Engineer: The design is a 77-residue minibinder against a Fic family protein.

Target: MTRGQSFVPDLLPPDDKVSIESIVGELIQATSSLEVLGEKIRHTQFDYDILLFPFLTQEAAASTRIENTQVTVDEIYEVTAGDKSSNKDINEAINYMRALEHGKSFLDATGIFSKTLLKDMHYILLSGDVRGSNKNPGQFKSVENYIGKHNAKRNQAEFIPPGPEHTDSLIDNLVDYINSDVDDKKILVKTAIIHSQFETIHPFMDGNGRIGRVLIPLFLYYKGVLPYPLFFLSHTLEQNRFEYYRKLNNTRWEDDFDGWVQFFIRCTLQQTNEYSRLIDSWLELYEEGVKVLKMHHRHHQVEKFMAYVCSNPIFSLRHAEEKTGITYQSCRSYAKTLNDNQIIESDQQKRNKMYYHYEILNLIR

Starting design: SKLIRRITELVKLATLEDLAEMKAIFEAQRDAAKARGGSPDNKDEAAVNQKLIEIVDKAVPKRKKKDAAEKKKGGKN

Backbone model:
């Protein structure tokens, strides 16, 4: 290891850095699991926003916790429903969700990945009352940065990225690689390389980890792998946090891309399998609630209400009315039916009563 | 879909052992989906796995021909 030196990575594509033949079985298995997931999603009756929101909430919490900010799925929902005042930690997770949503909208509108997209997502990520809001949101670094343990100084750094004089050219090369067809036949290998290269370039003063993790679902969406940016990896990466950091770092001076790609593929397979099971359970719980509601109500809005509940498993009647357009009185009646049948529970408050669908929460916690 | 096309390209890199292992996995997944019942989701999963089995089956004779050609050159397979 060359302690104290900045590292300038090779340009993409990463020529003979990855031995595909050694991992081809695992690569096929992970890619096929994504195809099965994609077919499940394509045939759902639900709008993108309904299906996405619980899984994006899990992703945002996990990705933010990887950066040592303590936030839970419950806290995100409580703030969203108006029950709890936000704080810096919760704002970081909400901004993560906003950054992904902007990324999707940008790609839908422009059809091309760009340096502007990266800067826009970073601006959103670090906007408002968050840790790092004074780290030049939306702008590439102007001074050397480094990666190390919490509160590490430069002489204790585990890695020193390329200096700011390299940032624009390295990001231009990364953007060209993302937009090209090169390596698209090995899409999960390409995704792993995009993530490792972005993190090695480290183009921002703060927020690089979260932007690099947002890139994973956005890139797969951009290439048409999934119909929505729903492939989230941060829950699995968090469960394997030490190995994640170690495998990323080993791609630099040690040049171990085989180890990184293999780890990424295994995480992909793990997360895809868990996500398929979560969707199955989510749909089952939705149908259960609809069945109960239809036993007591004849209006077709019961399906819309139950979809809202499964998407927002911590909610208030005011938030439900706002999001669904169903009258407050009807929302109250539906919530009472679900509560009486032990599908949801309340916090027993007399004003601004909150309801909880604990089985849905347990899927994404 | 685009993922099916990508898998078709990847199987060209697989050994006969890889292909046999993948076929067994896809068969198990197809059969499990069929056992769960006739819902649209289970039928779709079974159909996807059946298509994957067919892709692997088409790759087997091509790989056997490649391995045979390699043996004639005195190489290991």
């Amino acid at each position: 290891m060359t302690r104290g030196q900045s590292f300038v990575p090779d340009l993409l594509p990463p020529d003979d850095k990855v031995s595909i033949e050694s991992i081809v079985g695992e690569l096929i298995q992970a890619t096929s699991s994504l195809e099965v997931l994609g077919e499940k999603i394509r045939h759902t009756q639900f709008d993108y926003d309904i299906l996405l929101f619980p899984f994006l909430t899990q992703e945002a919490a996990a990705s933010t916790r990887i950066e040592n900010t303590q936030v839970t799925v419950d806290e995100i929902y409580e703030v969203t429903a108006g029950d709890k005042s936000s704080n810096k930690d919760i704002n970081e997770a909400i901004n993560y969700m906003r950054a992904l949503e902007h990324g999707k909208s940008f790609l839908d509108a422009t059809g091309i990945f760009s340096k502007t997209l990266l800067k826009d997502m970073h601006y959103i990520l670090l906007s408002g009352d968050v840790r790092g809001s004074n780290k030049n949101p939306g702008q590439f670094k102007s001074v050397e940065n480094y990666i190390g343990k919490h509160n590490a100084k430069r002489n204790q750094a585990e890695f020193i990225p390329p200096g700011p004089e390299h940032t624009d050219s390295l990001i231009d090369n990364l953007v060209d690689y993302i937009n090209s067809d090169v390596d698209d036949k090995k899409i999960l290998v390409k995704t792993a390389i995009i993530h490792s290269q972005f993190e090695t370039i480290h183009p921002f003063m703060d927020g690089n980890g979260r932007i690099g993790r947002v890139l994973i679902p956005l890139f797969l969406y951009y290439k048409g792998v999934l119909p929505y940016p729903l492939f989230f990896l941060s829950h699995t990466l968090e469960q394997n946090r030490f190995e994640y950091y170690r495998k990323l770092n080993n791609t630099r001076w040690e040049d171990d891309f085989d180890g990184w790609v293999q780890f990424f593929i295994r995480c992909t397979l793990q997360q895809t399998n868990e996500y398929s099971r979560l969707i199955d359970s989510w749909l089952e719980l939705y149908e259960e609630g609809v069945k109960v509601l239809k036993m007591h109500h004849r209006h077709h809005q019961v399906e819309k209400f139950m979809a809202y509940v499964c998407s927002n498993p911590i909610f208030s009647l005011r938030h439900a009315e706002e999001k669904t357009g169903i009258t407050y009185q009807s929302c109250r009646s539906y919530a009472k039916t679900l509560n009486d049948n032990q599908i949801i529970e309340s916090d027993q408050q007399k004003r601004n009563k909150m309801y909880y669908h604990y089985e849905i929460l347990n899927l994404i916690r | 879909s685009k993922l099916i096309r990508r898998i078709t390209e990847l199987v060209k890199l697989a050994t006969l052992e890889d292909l046999a292992e993948m076929k067994a996995i896809f068969e198990a997944q197809r059969d499990a989906a069929k056992a769960r019942g006739g819902s649209p989701d289970n039928k779709d999963e079974a159909a996807v796995n059946q298509k994957l089995i067919e892709i692997v089956d088409k790759a087997v004779p091509k790989r056997k021909k490649k391995d045979a050609a390699e043996k004639k050159k005195g190489g290991k397979n």

How does it sit?

Analyst: All structures and binding effects here are predicted, and none is an experimental finding. The binder's first helix lays Leu3, Ile4, Ile7 and Leu10 along a target helix, from Leu27 to Glu35, while binder Arg6 and Glu9 reach the target loop around Lys185. Met22 and Phe26 in the binder's second helix, and Glu45, Val48 and Leu52 in its third, meet the same target helix.

Engineer: What about phenylalanine 26 to tyrosine? The ring rests on target Ser32.

Analyst: That variant is predicted to bind more weakly. It has no reliable placement, so its contacts are unknown. The added hydroxyl may lack room or a hydrogen-bond partner.

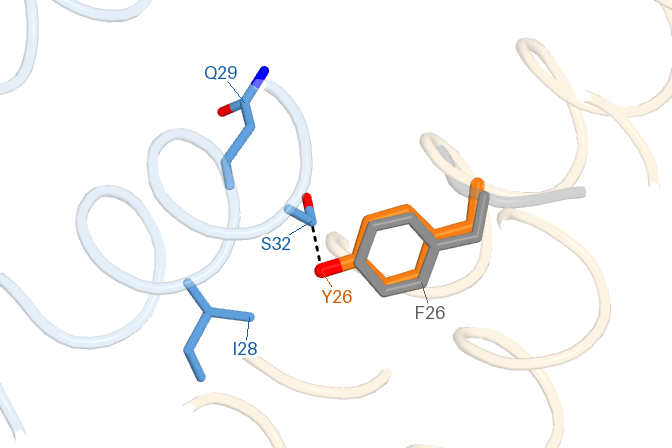
Phenylalanine 26 to tyrosine, with the old side chain gray, the new one orange, and target Ile28, Gln29 and Ser32 blue. Throughout, dashed lines are the polar contacts of just the one model drawn; some don't hold up in repeat predictions, and the text doesn't count them.

Engineer: And isoleucine 7 to tryptophan, where the binder touches target Thr31 and Ser32?

Analyst: It is expected to hurt badly. How the variant would sit is uncertain, but the bulky indole probably cannot fit so close to the target helix.

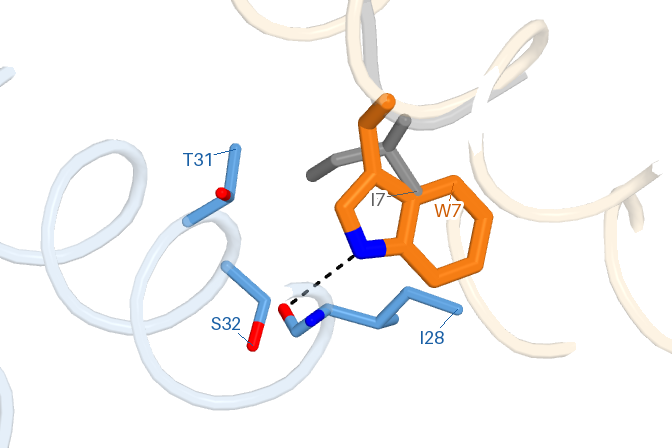
Isoleucine 7 to tryptophan, beside target Ile28, Thr31 and Ser32.

Engineer: Suppose glutamate 9 to serine comes with phenylalanine 26 to aspartate. The glutamate forms a salt bridge with target Lys185, and the ring covers target Ser32.

Analyst: This is a far poorer predicted binder, with no dependable arrangement on the target, so the starting design remains the parent sequence. Burying a charge in place of a ring could be costly, as could losing the salt bridge, but the effects cannot be separated.

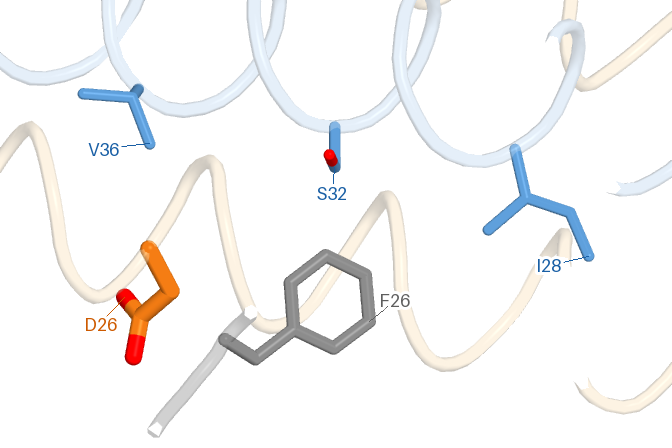
Phenylalanine 26 to aspartate, laid onto the earlier design's pose, with target Ile28, Ser32 and Val36.

Engineer: What about glutamate 9 to aspartate with aspartate 41 to valine? Binder Glu9 pairs with target Lys185, and Asp41, in the third helix, lies near target Asp280.

Analyst: Together they are predicted to stabilize the complex, and both enter the parent sequence. Binder Asp9 touches target Lys185 without the salt bridge, Val41 meets target Lys40, and binder Met22 loses target Gly25. Relief of repulsion between aspartates is plausible, though neither substitution can take sole credit.

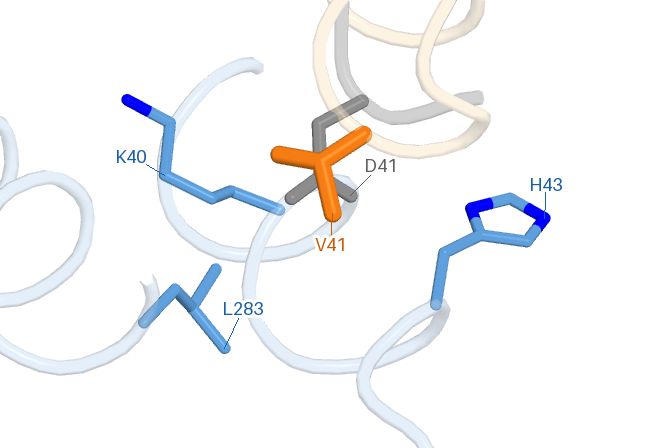
Aspartate 41 to valine, with target Lys40, His43 and Leu283.

Engineer: Binder Met22 now leans on target Ile28. What does methionine 22 to leucine do?

Analyst: The variant is predicted to bind more tightly and becomes the parent sequence. Leucine touches target Ile28 and Gln29. Its branched, less flexible side chain probably gives up less freedom on settling against the helix.

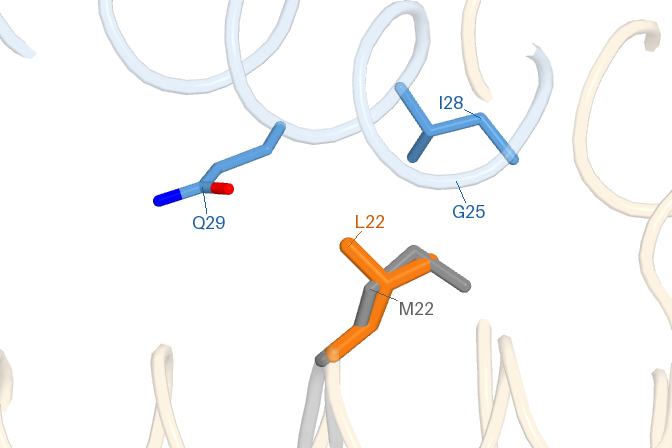
Methionine 22 to leucine, facing target Gly25, Ile28 and Gln29.

Engineer: Consider aspartate 9 to glutamate with leucine 22 to methionine. The aspartate grazes target Lys185, and the leucine covers target Ile28 and Gln29.

Analyst: The pair is predicted to destabilize the complex greatly and is not kept. Binder Glu9 only brushes target Lys185, while Met22 keeps target Ile28 but loses Gln29. Poorer packing by methionine may contribute, though this variant alone cannot assign the cause.

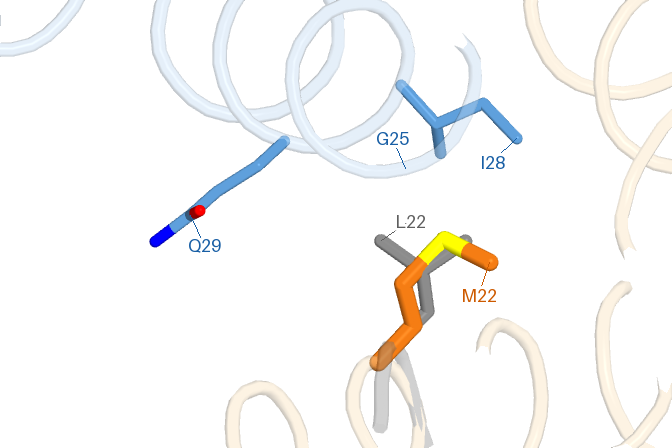
Leucine 22 to methionine, near target Gly25, Ile28 and Gln29.

Engineer: And leucine 22 to valine, from the same contacts with target Ile28 and Gln29?

Analyst: Predicted binding is about the same, so leucine stays. Valine touches target Gly25 and Ile28, suggesting that either branched hydrophobic side chain suits this patch.

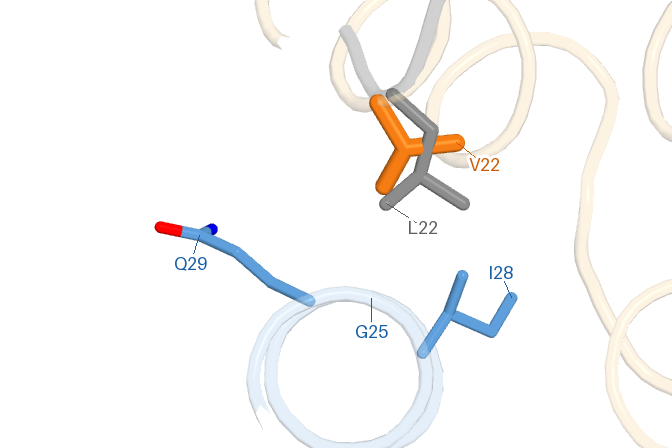
Leucine 22 to valine, with target Gly25, Ile28 and Gln29.

Engineer: In the first helix, Leu3 lies against target Leu34, Glu35 and Val225. How does leucine 3 to serine fare?

Analyst: It is expected to make little difference, and the parent sequence keeps leucine. Serine touches and hydrogen-bonds to target Glu35, while binder Arg6 gains a hydrogen bond to the backbone of target Lys223. These polar contacts may offset the lost hydrophobic packing.

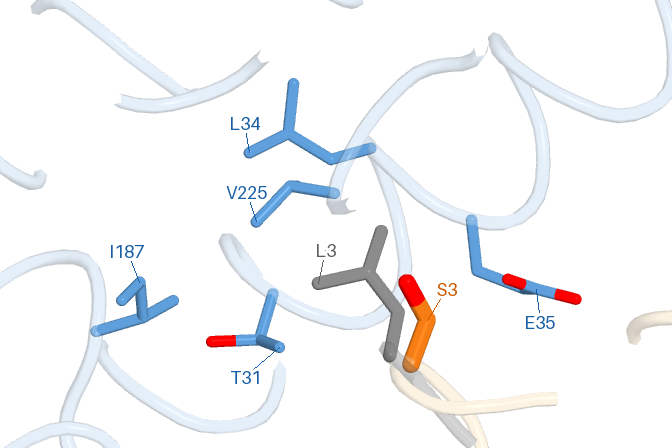
Leucine 3 to serine, among target Thr31, Leu34, Glu35, Ile187 and Val225.

Engineer: What of aspartate 18 to glutamate? That second-helix residue sits against target Gly25.

Analyst: The variant is an equally good predicted binder, or nearly so, and aspartate remains. Glutamate also touches target Gly25, so the extra length apparently adds little while the charge is preserved.

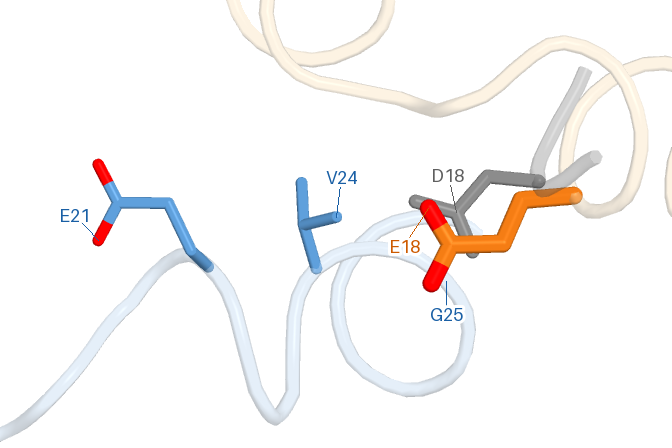
Aspartate 18 to glutamate, beside target Glu21, Val24 and Gly25.

Engineer: In the third helix, Val48 meets target Val36 and Glu39. What about valine 48 to alanine?

Analyst: This substitution is expected to help and joins the parent sequence. Alanine keeps both contacts, and binder Glu45 gains one with target Lys40. A smaller side chain may let the helices settle together, and alanine also favors helix formation more than valine does.

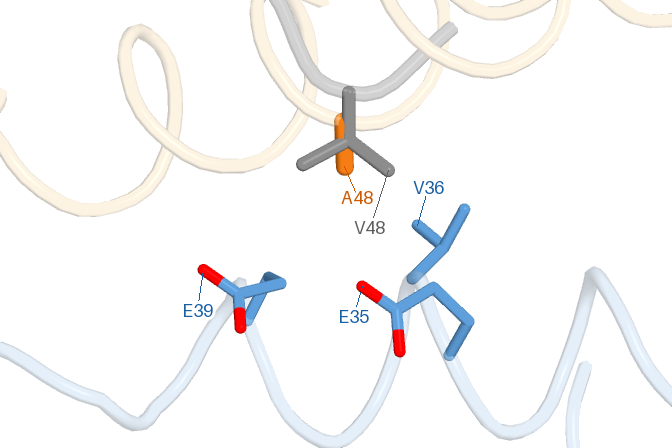
Valine 48 to alanine, opposite target Glu35, Val36 and Glu39.

Engineer: What does leucine 22 to methionine do by itself? The leucine still contacts target Ile28 and Gln29.

Analyst: That variant is predicted to bind much more weakly, so leucine is retained. Methionine reaches the same residues, so the contacts do not explain the loss, though its flexibility or shape might. This suggests that methionine could also account for the loss when paired with aspartate 9 to glutamate.

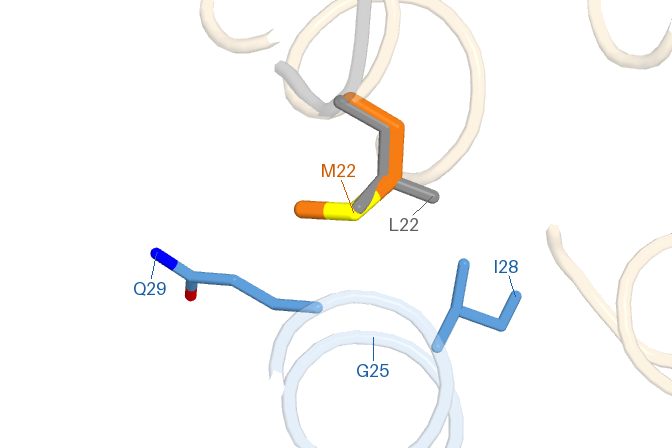
Leucine 22 to methionine, against target Gly25, Ile28 and Gln29.

Engineer: Take glutamate 45 to glutamine. The glutamate touches target Val36 and forms a salt bridge with target Lys40, while lying near the like charge of target Asp280.

Analyst: It gives a poorer predicted binder and is set aside. Glutamine hydrogen-bonds to the backbone of target Val36 and touches Lys40 without a salt bridge. Binder Arg36 also loses its salt bridge to target Asp280, and binder Val41 and Ala48 lose target Leu283 and Val36, respectively. The glutamate's charge seems to organize the surrounding contacts.

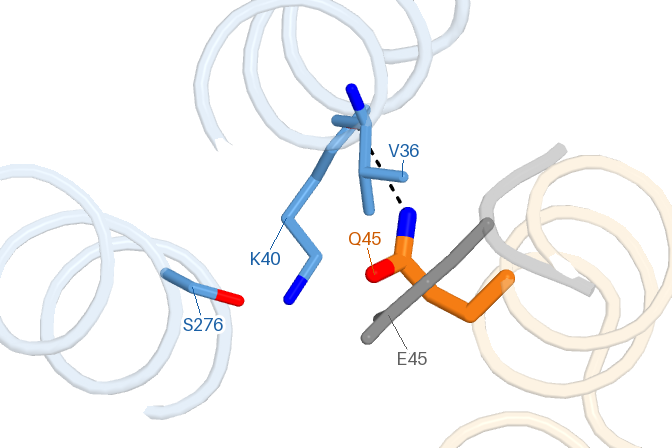
Glutamate 45 to glutamine, with target Val36, Lys40 and Ser276.

Engineer: And aspartate 18 to threonine? In this parent sequence, the aspartate only skims target Val24 and Gly25.

Analyst: It is expected to hurt, so aspartate stays. Threonine makes faint contact with target Gly25, which explains little. Since glutamate is tolerated, the negative charge may matter, or threonine's branching near the backbone may suit the binder's helix poorly.

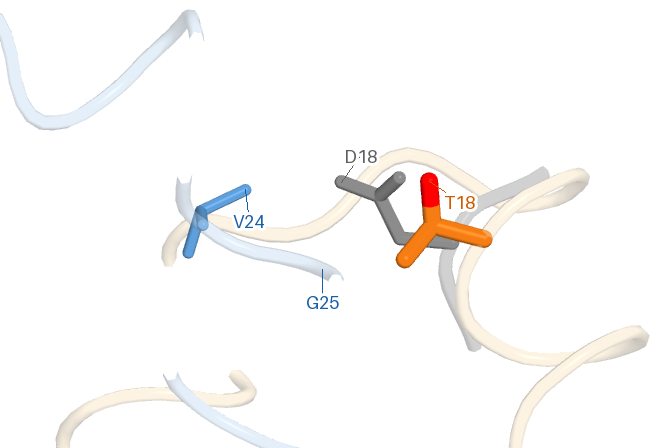
Aspartate 18 to threonine, near target Val24 and Gly25.

Engineer: Second-helix Arg36 forms a salt bridge with target Asp280 and lies near the positive target Lys40. What happens with arginine 36 to valine?

Analyst: The substitution is predicted to destabilize the complex and is not carried forward. Valine makes no consistent contact with the target, and binder Glu45 stops packing against target Lys40. The arginine's salt bridge probably outweighs any repulsion from the lysine.

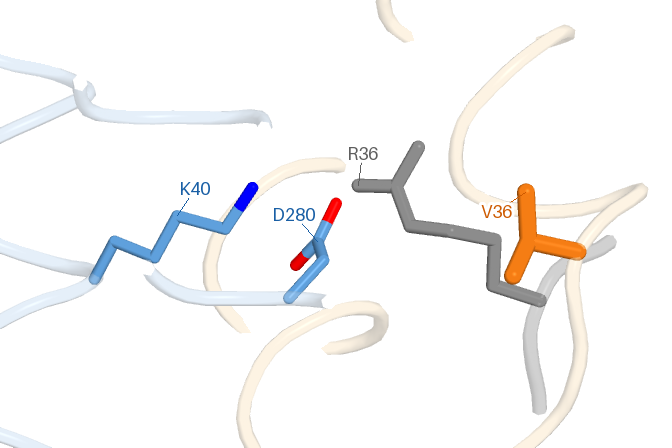
Arginine 36 to valine, with target Lys40 and Asp280.

Engineer: How about aspartate 44 to alanine? This third-helix aspartate touches and hydrogen-bonds to target His43.

Analyst: The variant is predicted to bind more tightly and becomes the parent sequence. Alanine rests on target His43 without the hydrogen bond, and binder Val41 gains contact with target Thr44. That bond may not repay the cost of stripping water from aspartate, and alanine probably steadies the helix.

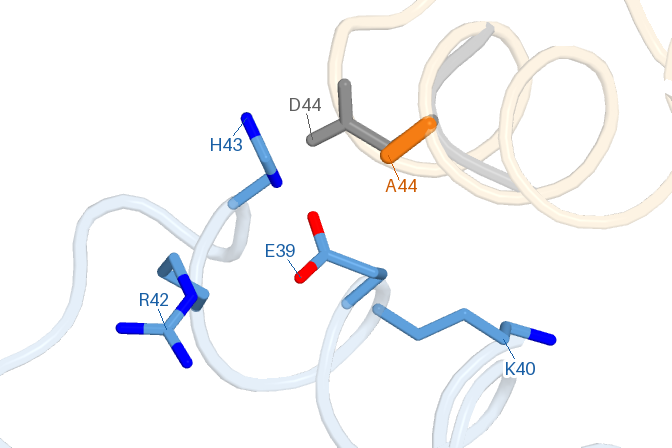
Aspartate 44 to alanine, beside target Glu39, Lys40, Arg42 and His43.

Engineer: Which design is best overall?

Analyst: The one combining glutamate 9 to aspartate, methionine 22 to leucine, aspartate 41 to valine, aspartate 44 to alanine and valine 48 to alanine. It is predicted to bind far more tightly than the start, and its interface is modelled with confidence.

Final design: SKLIRRITDLVKLATLEDLAELKAIFEAQRDAAKARGGSPVNKAEAAANQKLIEIVDKAVPKRKKKDAAEKKKGGKN

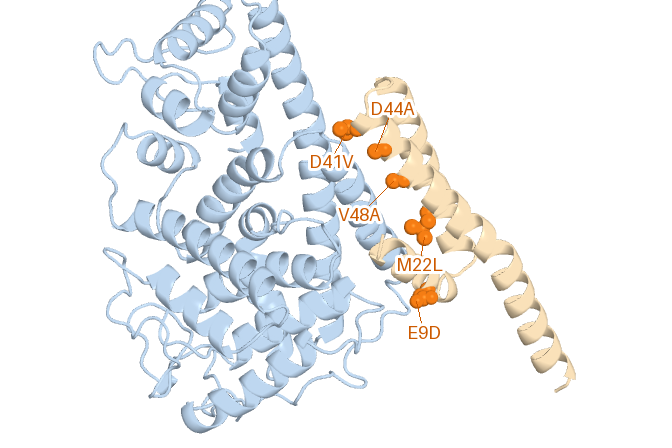
The final complex, with the target pale blue, the binder pale orange, and side chains that differ from the start as orange spheres.

Engineer: What does this target want from a binder?

Analyst: The predictions favor hydrophobic side chains along the target helix, with binder Ile7, Leu10, Leu22, Phe26 and Leu52 covering the stretch around target Ile28 and Ser32. Binder position 22 suits leucine or valine, position 18 accepts either acidic residue, and position 3 tolerates serine as well as leucine.

In the third helix they favor small alanines at 44 and 48, and valine at 41, though the evidence for that valine comes only alongside binder Asp9. They also favor keeping the neighboring charge pairs, binder Arg36 with target Asp280 and binder Glu45 with target Lys40.

On the binder, they argue most strongly against tryptophan at 7, methionine at 22, and serine at 9 combined with aspartate at 26. Tyrosine at 26, threonine at 18, valine at 36 and glutamine at 45 are also expected to hurt.